# Antibody Fv variants against a bacterial toxin

The target is a bacterial toxin: MAGYNLSSKAAADLESIYEYTILQFGLEQARGYLFGLHERFQALAAHPTQGRRADELAPGLRRVEYQSHIVFYISMDNGIRIVRVLHQRMDVTRHL

The starting Fv, with its heavy and light chains each numbered sequentially: VH: EVTLKESGPALVKPTQTLTLTCTFSGFSLDTPYMGVGWIRQPPGKALEWLANIDGKDKKFYNPSLKNRLTISKDTSKNQVVLTMTNMDPVDTATYYCARGAFGIFNVWGQGTMVTVSS VL: DIQMTQSPSSLSASVGDRVTITCLASEDIYNLLAWYQQKPGKAPKLLIYAASSLHSGVPSRFSGSGSGTDYTLTISSLQPEDFATYYCQQYKRNPLTFGGGTKVEIK

Modelled complex:
Amino acid sequence: MAGYNLSSKAAADLESIYEYTILQFGLEQARGYLFGLHERFQALAAHPTQGRRADELAPGLRRVEYQSHIVFYISMDNGIRIVRVLHQRMDVTRHL
Amino acid sequence: EVTLKESGPALVKPTQTLTLTCTFSGFSLDTPYMGVGWIRQPPGKALEWLANIDGKDKKFYNPSLKNRLTISKDTSKNQVVLTMTNMDPVDTATYYCARGAFGIFNVWGQGTMVTVSS
Amino acid sequence: DIQMTQSPSSLSASVGDRVTITCLASEDIYNLLAWYQQKPGKAPKLLIYAASSLHSGVPSRFSGSGSGTDYTLTISSLQPEDFATYYCQQYKRNPLTFGGGTKVEIK
Repeated sequence: MAGYNLSSKAAADLESIYEYTILQFGLEQARGYLFGLHERFQALAAHPTQGRRADELAPGLRRVEYQSHIVFYISMDNGIRIVRVLHQRMDVTRHL
Repeated sequence: EVTLKESGPALVKPTQTLTLTCTFSGFSLDTPYMGVGWIRQPPGKALEWLANIDGKDKKFYNPSLKNRLTISKDTSKNQVVLTMTNMDPVDTATYYCARGAFGIFNVWGQGTMVTVSS
Repeated sequence: DIQMTQSPSSLSASVGDRVTITCLASEDIYNLLAWYQQKPGKAPKLLIYAASSLHSGVPSRFSGSGSGTDYTLTISSLQPEDFATYYCQQYKRNPLTFGGGTKVEIK
């Protein structure tokens, strides 16, 4: 059975994204954005190899784009672990 | 694949307490904003929301039923439990658990029919 | 509580017809609205969220529109598998509430 879980930092990333999106774009946009993120995580869990390899950042790391963010994850037994969700303009080497 | 399955008694007598268990797989109930809710549907009638619990253990209840409902989770067993006190024949319904966020329910269990009669 | 009123309560249509179902909210719900399909003996299935966003795996003949208090589900070309009851649901605030349903039958 394929599933996903989030690191503590990735969970904090989602909370920051939700709060920021509410302030900038309102509740409808924020709820849609976060709902879509969870849908993307489930899709990644079902097909873990669809993300681009990012081994240069950390062994086994993969990445995929979701709108203005990049989802970083690793494969696990029976699923994936979401490592971070960072804005595409962030310096990933400083935030991983 | 995400799945949810309801279990509990098919028949309950008036005044008894109903306990329903939702056993799920394919996701963890410890992520922000994702949760499990309970919705019921009397035969031939519309859906009625009962309660939600999210990954941060926040609990939300339909205020018309709040004194009768208790929702809890056991993350080690991938279970959510709903308890509803003082059952009455008007509570006869199919009871669903469903996974979602923000009140959007994207995956539903098959439902379990609960009949309340003498 | 936000009341959701669906119309019609039932309709009959032929395969290939364009079908429109209306959902009225008792107050502005800011597009925080979902549509569900339910076949007899089965659980509901999410079709649309945020009034117009198509859930993954849902055929493109389904669409949602509307704003404020008035929302519409449209099936552009009805297929045999679309016989079901359709429910709208607001998620602006608790308690979450559903419309009374619209039963779509083949003529």

All structures and binding outcomes described here are computed by a model, and none has been measured.

## Heavy T31F

Heavy T31, in CDR-H1, rests against target L6. What happens when this small polar residue becomes a phenylalanine?

Predicted binding is reduced, so the starting Fv remains the working design. The variant cannot be placed reliably on the toxin, leaving no contacts to explain the loss.

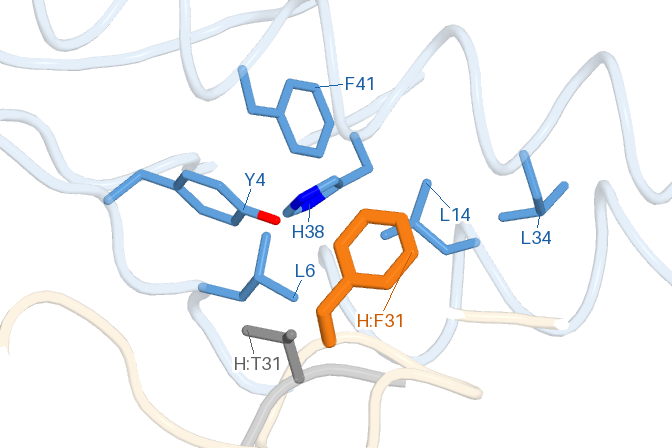
Heavy T31F, with the old side chain in gray, the new one in orange, and target Y4, L6, L14, L34, H38 and F41 in blue. Here and below, any dashes link polar atoms that lie close in one sampled model; the text follows the consensus of the predictions, so the two can differ.

## Heavy T31F+A101L

Heavy A101, in CDR-H3, only grazes target F35. What if it becomes leucine while heavy T31, beside target L6, again becomes phenylalanine?

The result is a large predicted gain, and this variant becomes the working design. Heavy F31 settles among target Y4, L6, L14, L34, L37, H38 and F41, a mostly hydrophobic pocket, while heavy L101 packs against target F35. Since heavy T31F alone is a predicted loss, the leucine probably helps seat the ring. Leucine is not tested without it.

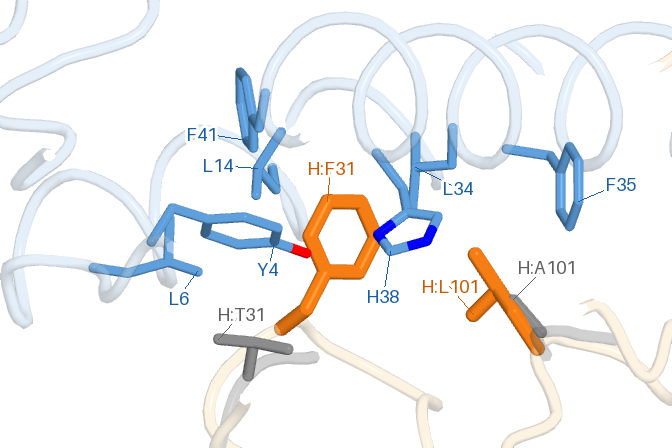
Heavy T31F+A101L with target Y4, L6, L14, L34, F35, H38 and F41.

## Heavy G26M+R99N

Heavy G26, in CDR-H1, brushes target M1, A2 and G3, and heavy R99, in CDR-H3, hydrogen-bonds to target H38. How do methionine and asparagine fare in their places?

Predicted affinity falls. Heavy M26 lies against target A2 and G3, but heavy N99 scarcely reaches target H38, and other CDR-H1 contacts disappear. The shortened side chain or the loss of glycine's flexibility could be responsible.

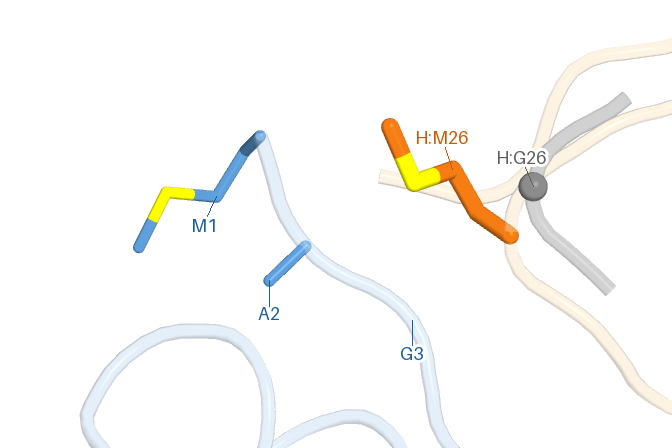
Heavy G26M with target M1, A2 and G3.

## Heavy P32A

Heavy P32, in CDR-H1, sits against A11, L14 and E15 on a target helix. Can alanine take its place?

The edit is expected to hurt. Alanine makes no lasting target contact, and heavy D30 loses its hold on target L6. Proline likely supplies both a packing surface and a backbone constraint that positions its neighbors.

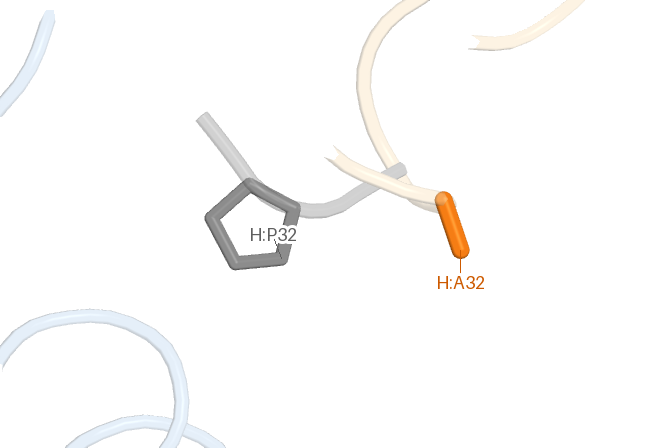
Heavy P32A, with the old binder laid onto the new pose and no target residue near enough to draw.

## Heavy L101M

Heavy L101 leans on target F35. How does methionine, also hydrophobic but longer and unbranched, compare?

Predicted affinity falls sharply. Methionine touches target L34 and H38 as well as F35, so the contacts do not explain the loss. Perhaps the branched leucine fits with less cost in flexibility.

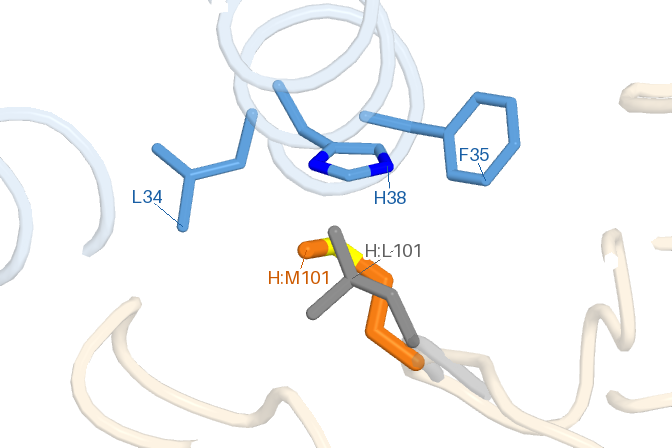
Heavy L101M with target L34, F35 and H38.

## Heavy F102V

The ring of heavy F102, in CDR-H3, spans target Y18, R31 and L34. What does a compact valine do here?

It brings a large predicted loss. Valine still meets target R31 but gives up target Y18 and L34, which suggests that this position needs reach as well as hydrophobicity.

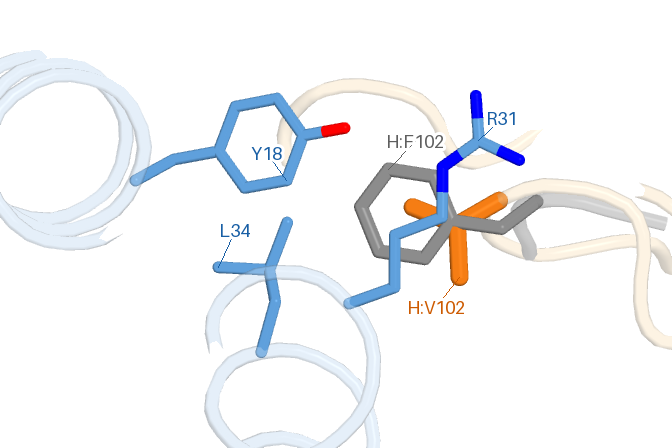
Heavy F102V with target Y18, R31 and L34.

## Light S53N

Light S53, in CDR-L2, has no persistent contact with the toxin. Does asparagine make a difference?

Predicted binding is essentially unchanged, and the working design keeps serine. Asparagine finds no partner either, as seems reasonable for a mild polar swap outside the contact surface.

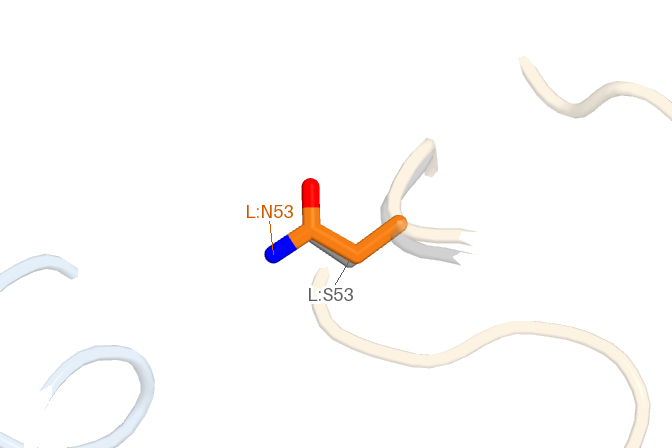
Light S53N, with no target residue close enough to show.

## Heavy Y33W+L101W

Heavy Y33, in CDR-H1, touches target Y18 and L34, while heavy L101 touches target F35. What if both become tryptophan?

Predicted binding is greatly reduced, and the model settles on no dependable arrangement of the complex. The bulky rings may crowd the target's helices, though neither edit can be blamed individually.

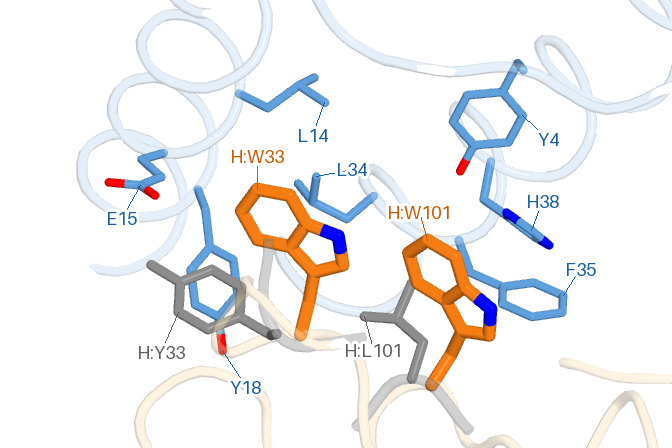
Heavy Y33W+L101W with target residues including Y18, L34, F35 and H38.

## Heavy K58G

Heavy K58, in CDR-H2, does not consistently touch the target. What follows from removing its side chain?

A predicted loss follows. Glycine makes no stable contact either, so the interface offers no direct explanation. It may loosen CDR-H2, or the lost charge may matter at a distance.

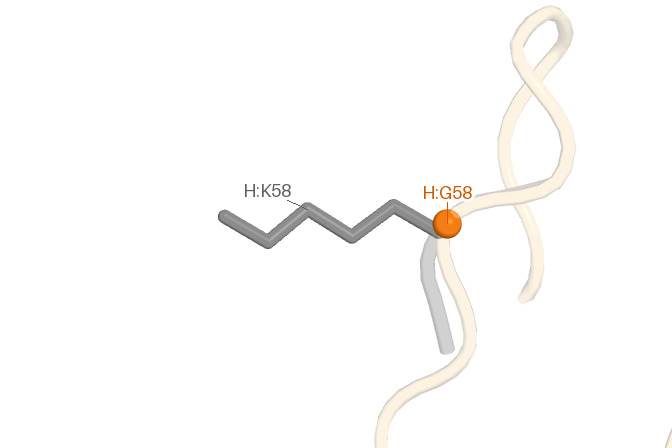
Heavy K58G, with no target residue within drawing range.

## Heavy D30M+F102D

Heavy D30, in CDR-H1, lies against target N5 and L6 and hydrogen-bonds to the latter's backbone. Heavy F102 covers target Y18, R31 and L34. What happens when the first turns hydrophobic and the second acidic?

The pair is expected to hurt badly, and no trustworthy pose emerges. Given the result for heavy F102V, losing the ring is a plausible cause, but the methionine may contribute.

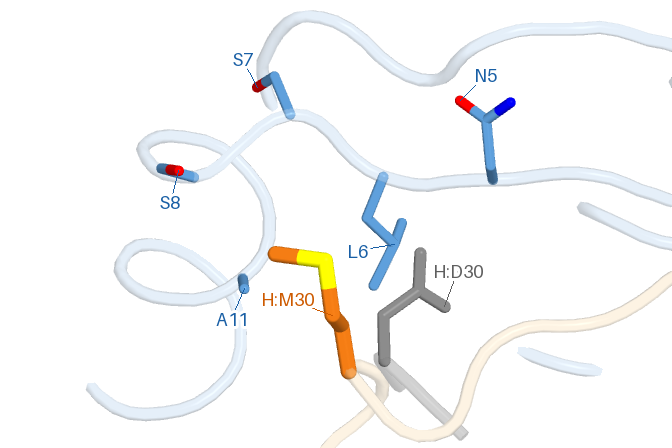
Heavy D30M with target N5, L6, S7, S8 and A11.

## Light S56Y

Light S56, in CDR-L2, hydrogen-bonds through its backbone to target E39. How does a much larger tyrosine fare?

Predicted affinity stays about level, and the edit is not carried forward. The backbone bond survives and the ring reaches target A43. Other contacts come and go, so the changes may cancel out.

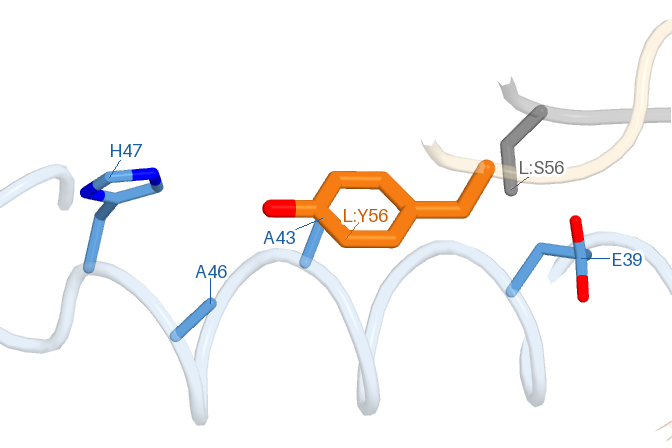
Light S56Y with target E39, A43, A46 and H47.

## Light Y91K

Light Y91, in CDR-L3, also makes a backbone hydrogen bond, in this case to target R31. Can lysine stand in?

The predicted loss is large. Lysine holds no steady contact with the toxin, the pose shifts, and some heavy-chain contacts vanish. The tyrosine may brace the binding loops, and a positive charge may be unwelcome near target R31.

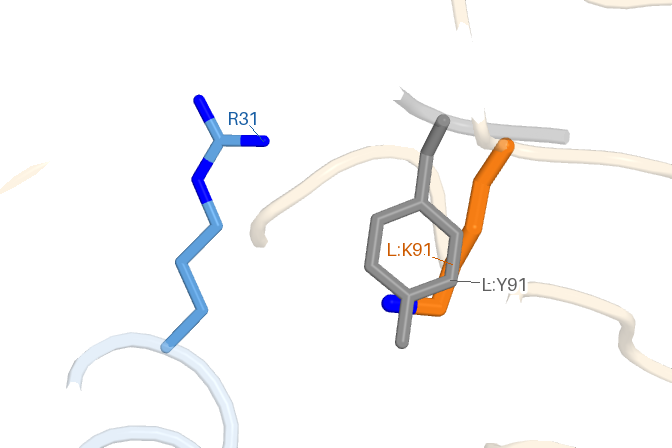
Light Y91K with target R31.

## Heavy D30S+Y33E

Heavy D30 contacts target N5 and L6, and heavy Y33 rests on target Y18 and L34. What comes of a serine at the first position and a glutamate at the second?

Predicted binding is improved, and both edits join the working design. Heavy S30 only skims target L6 and A11. Heavy E33 stays against target Y18, now hydrogen-bonding to it, and forms a salt bridge with target R31. These polar links are a likely source of the gain, although neither edit is tested alone.

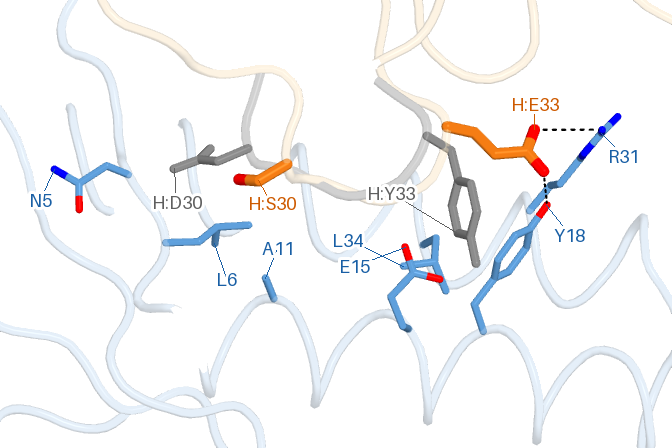
Heavy D30S+Y33E with target N5, L6, A11, E15, Y18, R31 and L34.

## Heavy N106D

Heavy N106, in CDR-H3, now hydrogen-bonds to target H38. What does aspartate, similar in shape but negatively charged, do?

Predicted affinity rises, and the working design takes on the edit. Aspartate keeps the bond, and heavy F31 regains a contact with target L6 lost in the previous step. A carboxylate may be a better partner for the histidine, enough to outweigh the like charge of nearby target E39.

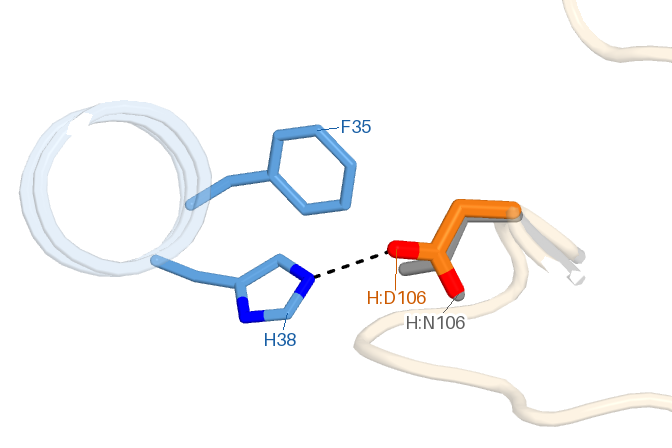
Heavy N106D with target F35 and H38.

## Heavy F31W

Heavy F31 is surrounded by target Y4, L6, L14, L34, H38 and F41. How does this pocket respond to tryptophan?

The larger ring is expected to hurt. It stays in the pocket but loses target Y4, while heavy E33 loses its bonds to target Y18 and R31 and sits near the like-charged target E15. The extra bulk seems to push CDR-H1 out of position.

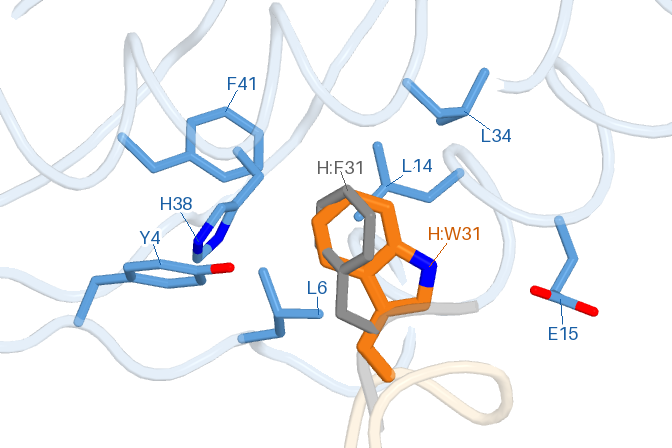
Heavy F31W with target Y4, L6, L14, E15, L34, H38 and F41.

## Heavy P32A, now beside heavy E33

In the current working design, heavy P32 lies against target L14, E15, Y18 and L34. How does alanine fare in this setting?

Predicted affinity falls steeply. Alanine makes only a backbone hydrogen bond to target E15, and heavy F31 loses target Y4, L6 and H38. Both alanine variants thus suggest that proline holds its neighbors in place.

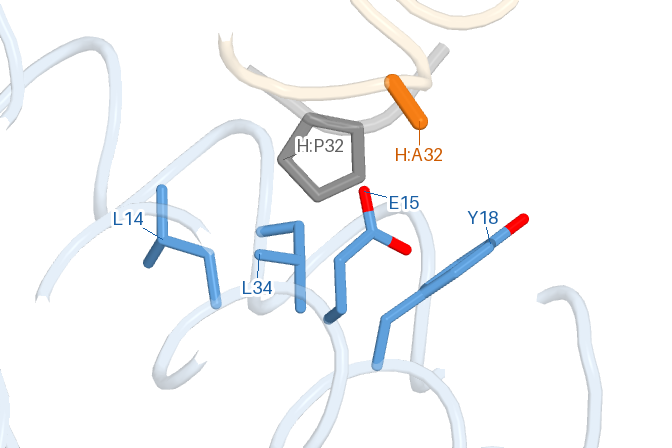
Heavy P32A with target L14, E15, Y18 and L34.

## Heavy L101Q+F102Y

Heavy L101 meets target F35 and H38, and heavy F102 meets target Y18, R31, L34 and F35. What if both become more polar?

Predicted binding is reduced. Glutamine retains only target F35, and tyrosine only target R31 and F35. This largely nonpolar patch probably offers little to repay burying an amide or a hydroxyl, though the edits' effects cannot be separated.

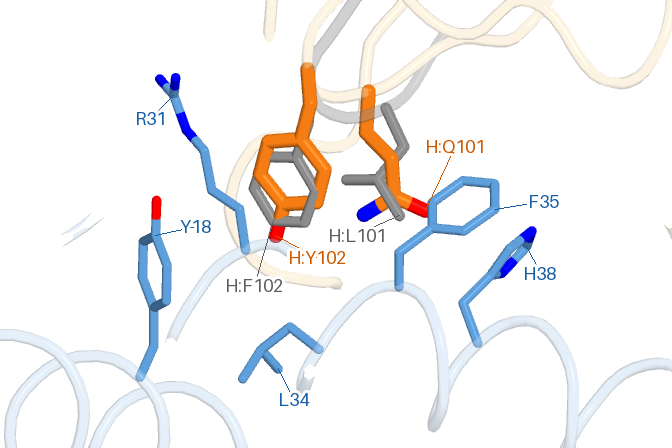
Heavy L101Q+F102Y with target Y18, R31, L34, F35 and H38.

## Heavy P32H+K56Y

Heavy P32 packs among target L14, E15, Y18 and L34, and heavy K56, in CDR-H2, forms a salt bridge with target E15. Can histidine and tyrosine serve here?

Together they give a large predicted loss. Both hydrogen-bond to target E15, and histidine also touches target Y18, but the lysine's salt bridge is gone. Heavy E33 loses its bonds to target Y18 and R31 too. The new hydrogen bonds apparently cannot replace the charge pairs and the proline's shape.

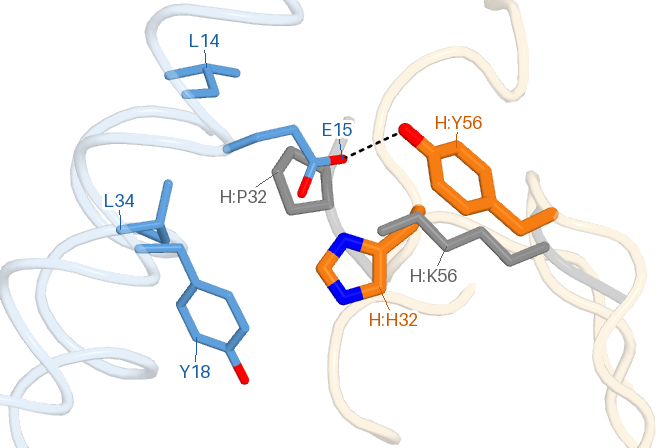
Heavy P32H+K56Y with target L14, E15, Y18 and L34.

## Heavy D30S+T31F+Y33E+A101L+N106D

The best design overall carries these heavy-chain edits and the starting light chain. Its predicted binding is greatly improved over the start, and its interface is modelled with confidence.

Its sequence: VH: EVTLKESGPALVKPTQTLTLTCTFSGFSLSFPEMGVGWIRQPPGKALEWLANIDGKDKKFYNPSLKNRLTISKDTSKNQVVLTMTNMDPVDTATYYCARGLFGIFDVWGQGTMVTVSS VL: DIQMTQSPSSLSASVGDRVTITCLASEDIYNLLAWYQQKPGKAPKLLIYAASSLHSGVPSRFSGSGSGTDYTLTISSLQPEDFATYYCQQYKRNPLTFGGGTKVEIK

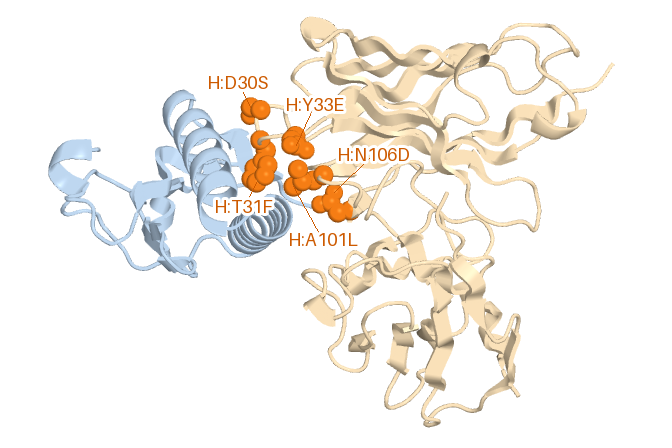
The whole final complex, with the target in pale blue, the binder in pale orange, and side chains that differ from the start as orange spheres.

## What this target wants from a binder

The predictions favor a closely fitted hydrophobic core. Phenylalanine at heavy 31 fills the pocket formed by target Y4, L6, L14, L34, H38 and F41, and is favored in combination with leucine at heavy 101, against target F35. Proline at heavy 32 appears to set the shape of CDR-H1, while phenylalanine at heavy 102 reaches across target Y18, R31, L34 and F35.

Around that core, the predictions favor charged side chains with specific partners: glutamate at heavy 33 (alongside serine at heavy 30) for target Y18 and R31, aspartate at heavy 106 for target H38, and lysine at heavy 56 for target E15. Light Y49, H55 and S56 support the edge at target E39.

The predictions argue against enlarging heavy F31 to tryptophan, replacing heavy P32, shrinking heavy F102, or making the heavy 101–102 pair more polar. Even methionine is a poor modelled substitute for heavy L101. They also favor keeping heavy K58 and light Y91, despite little direct target contact, whereas light 53 and 56 tolerate the edits tried without a predicted gain.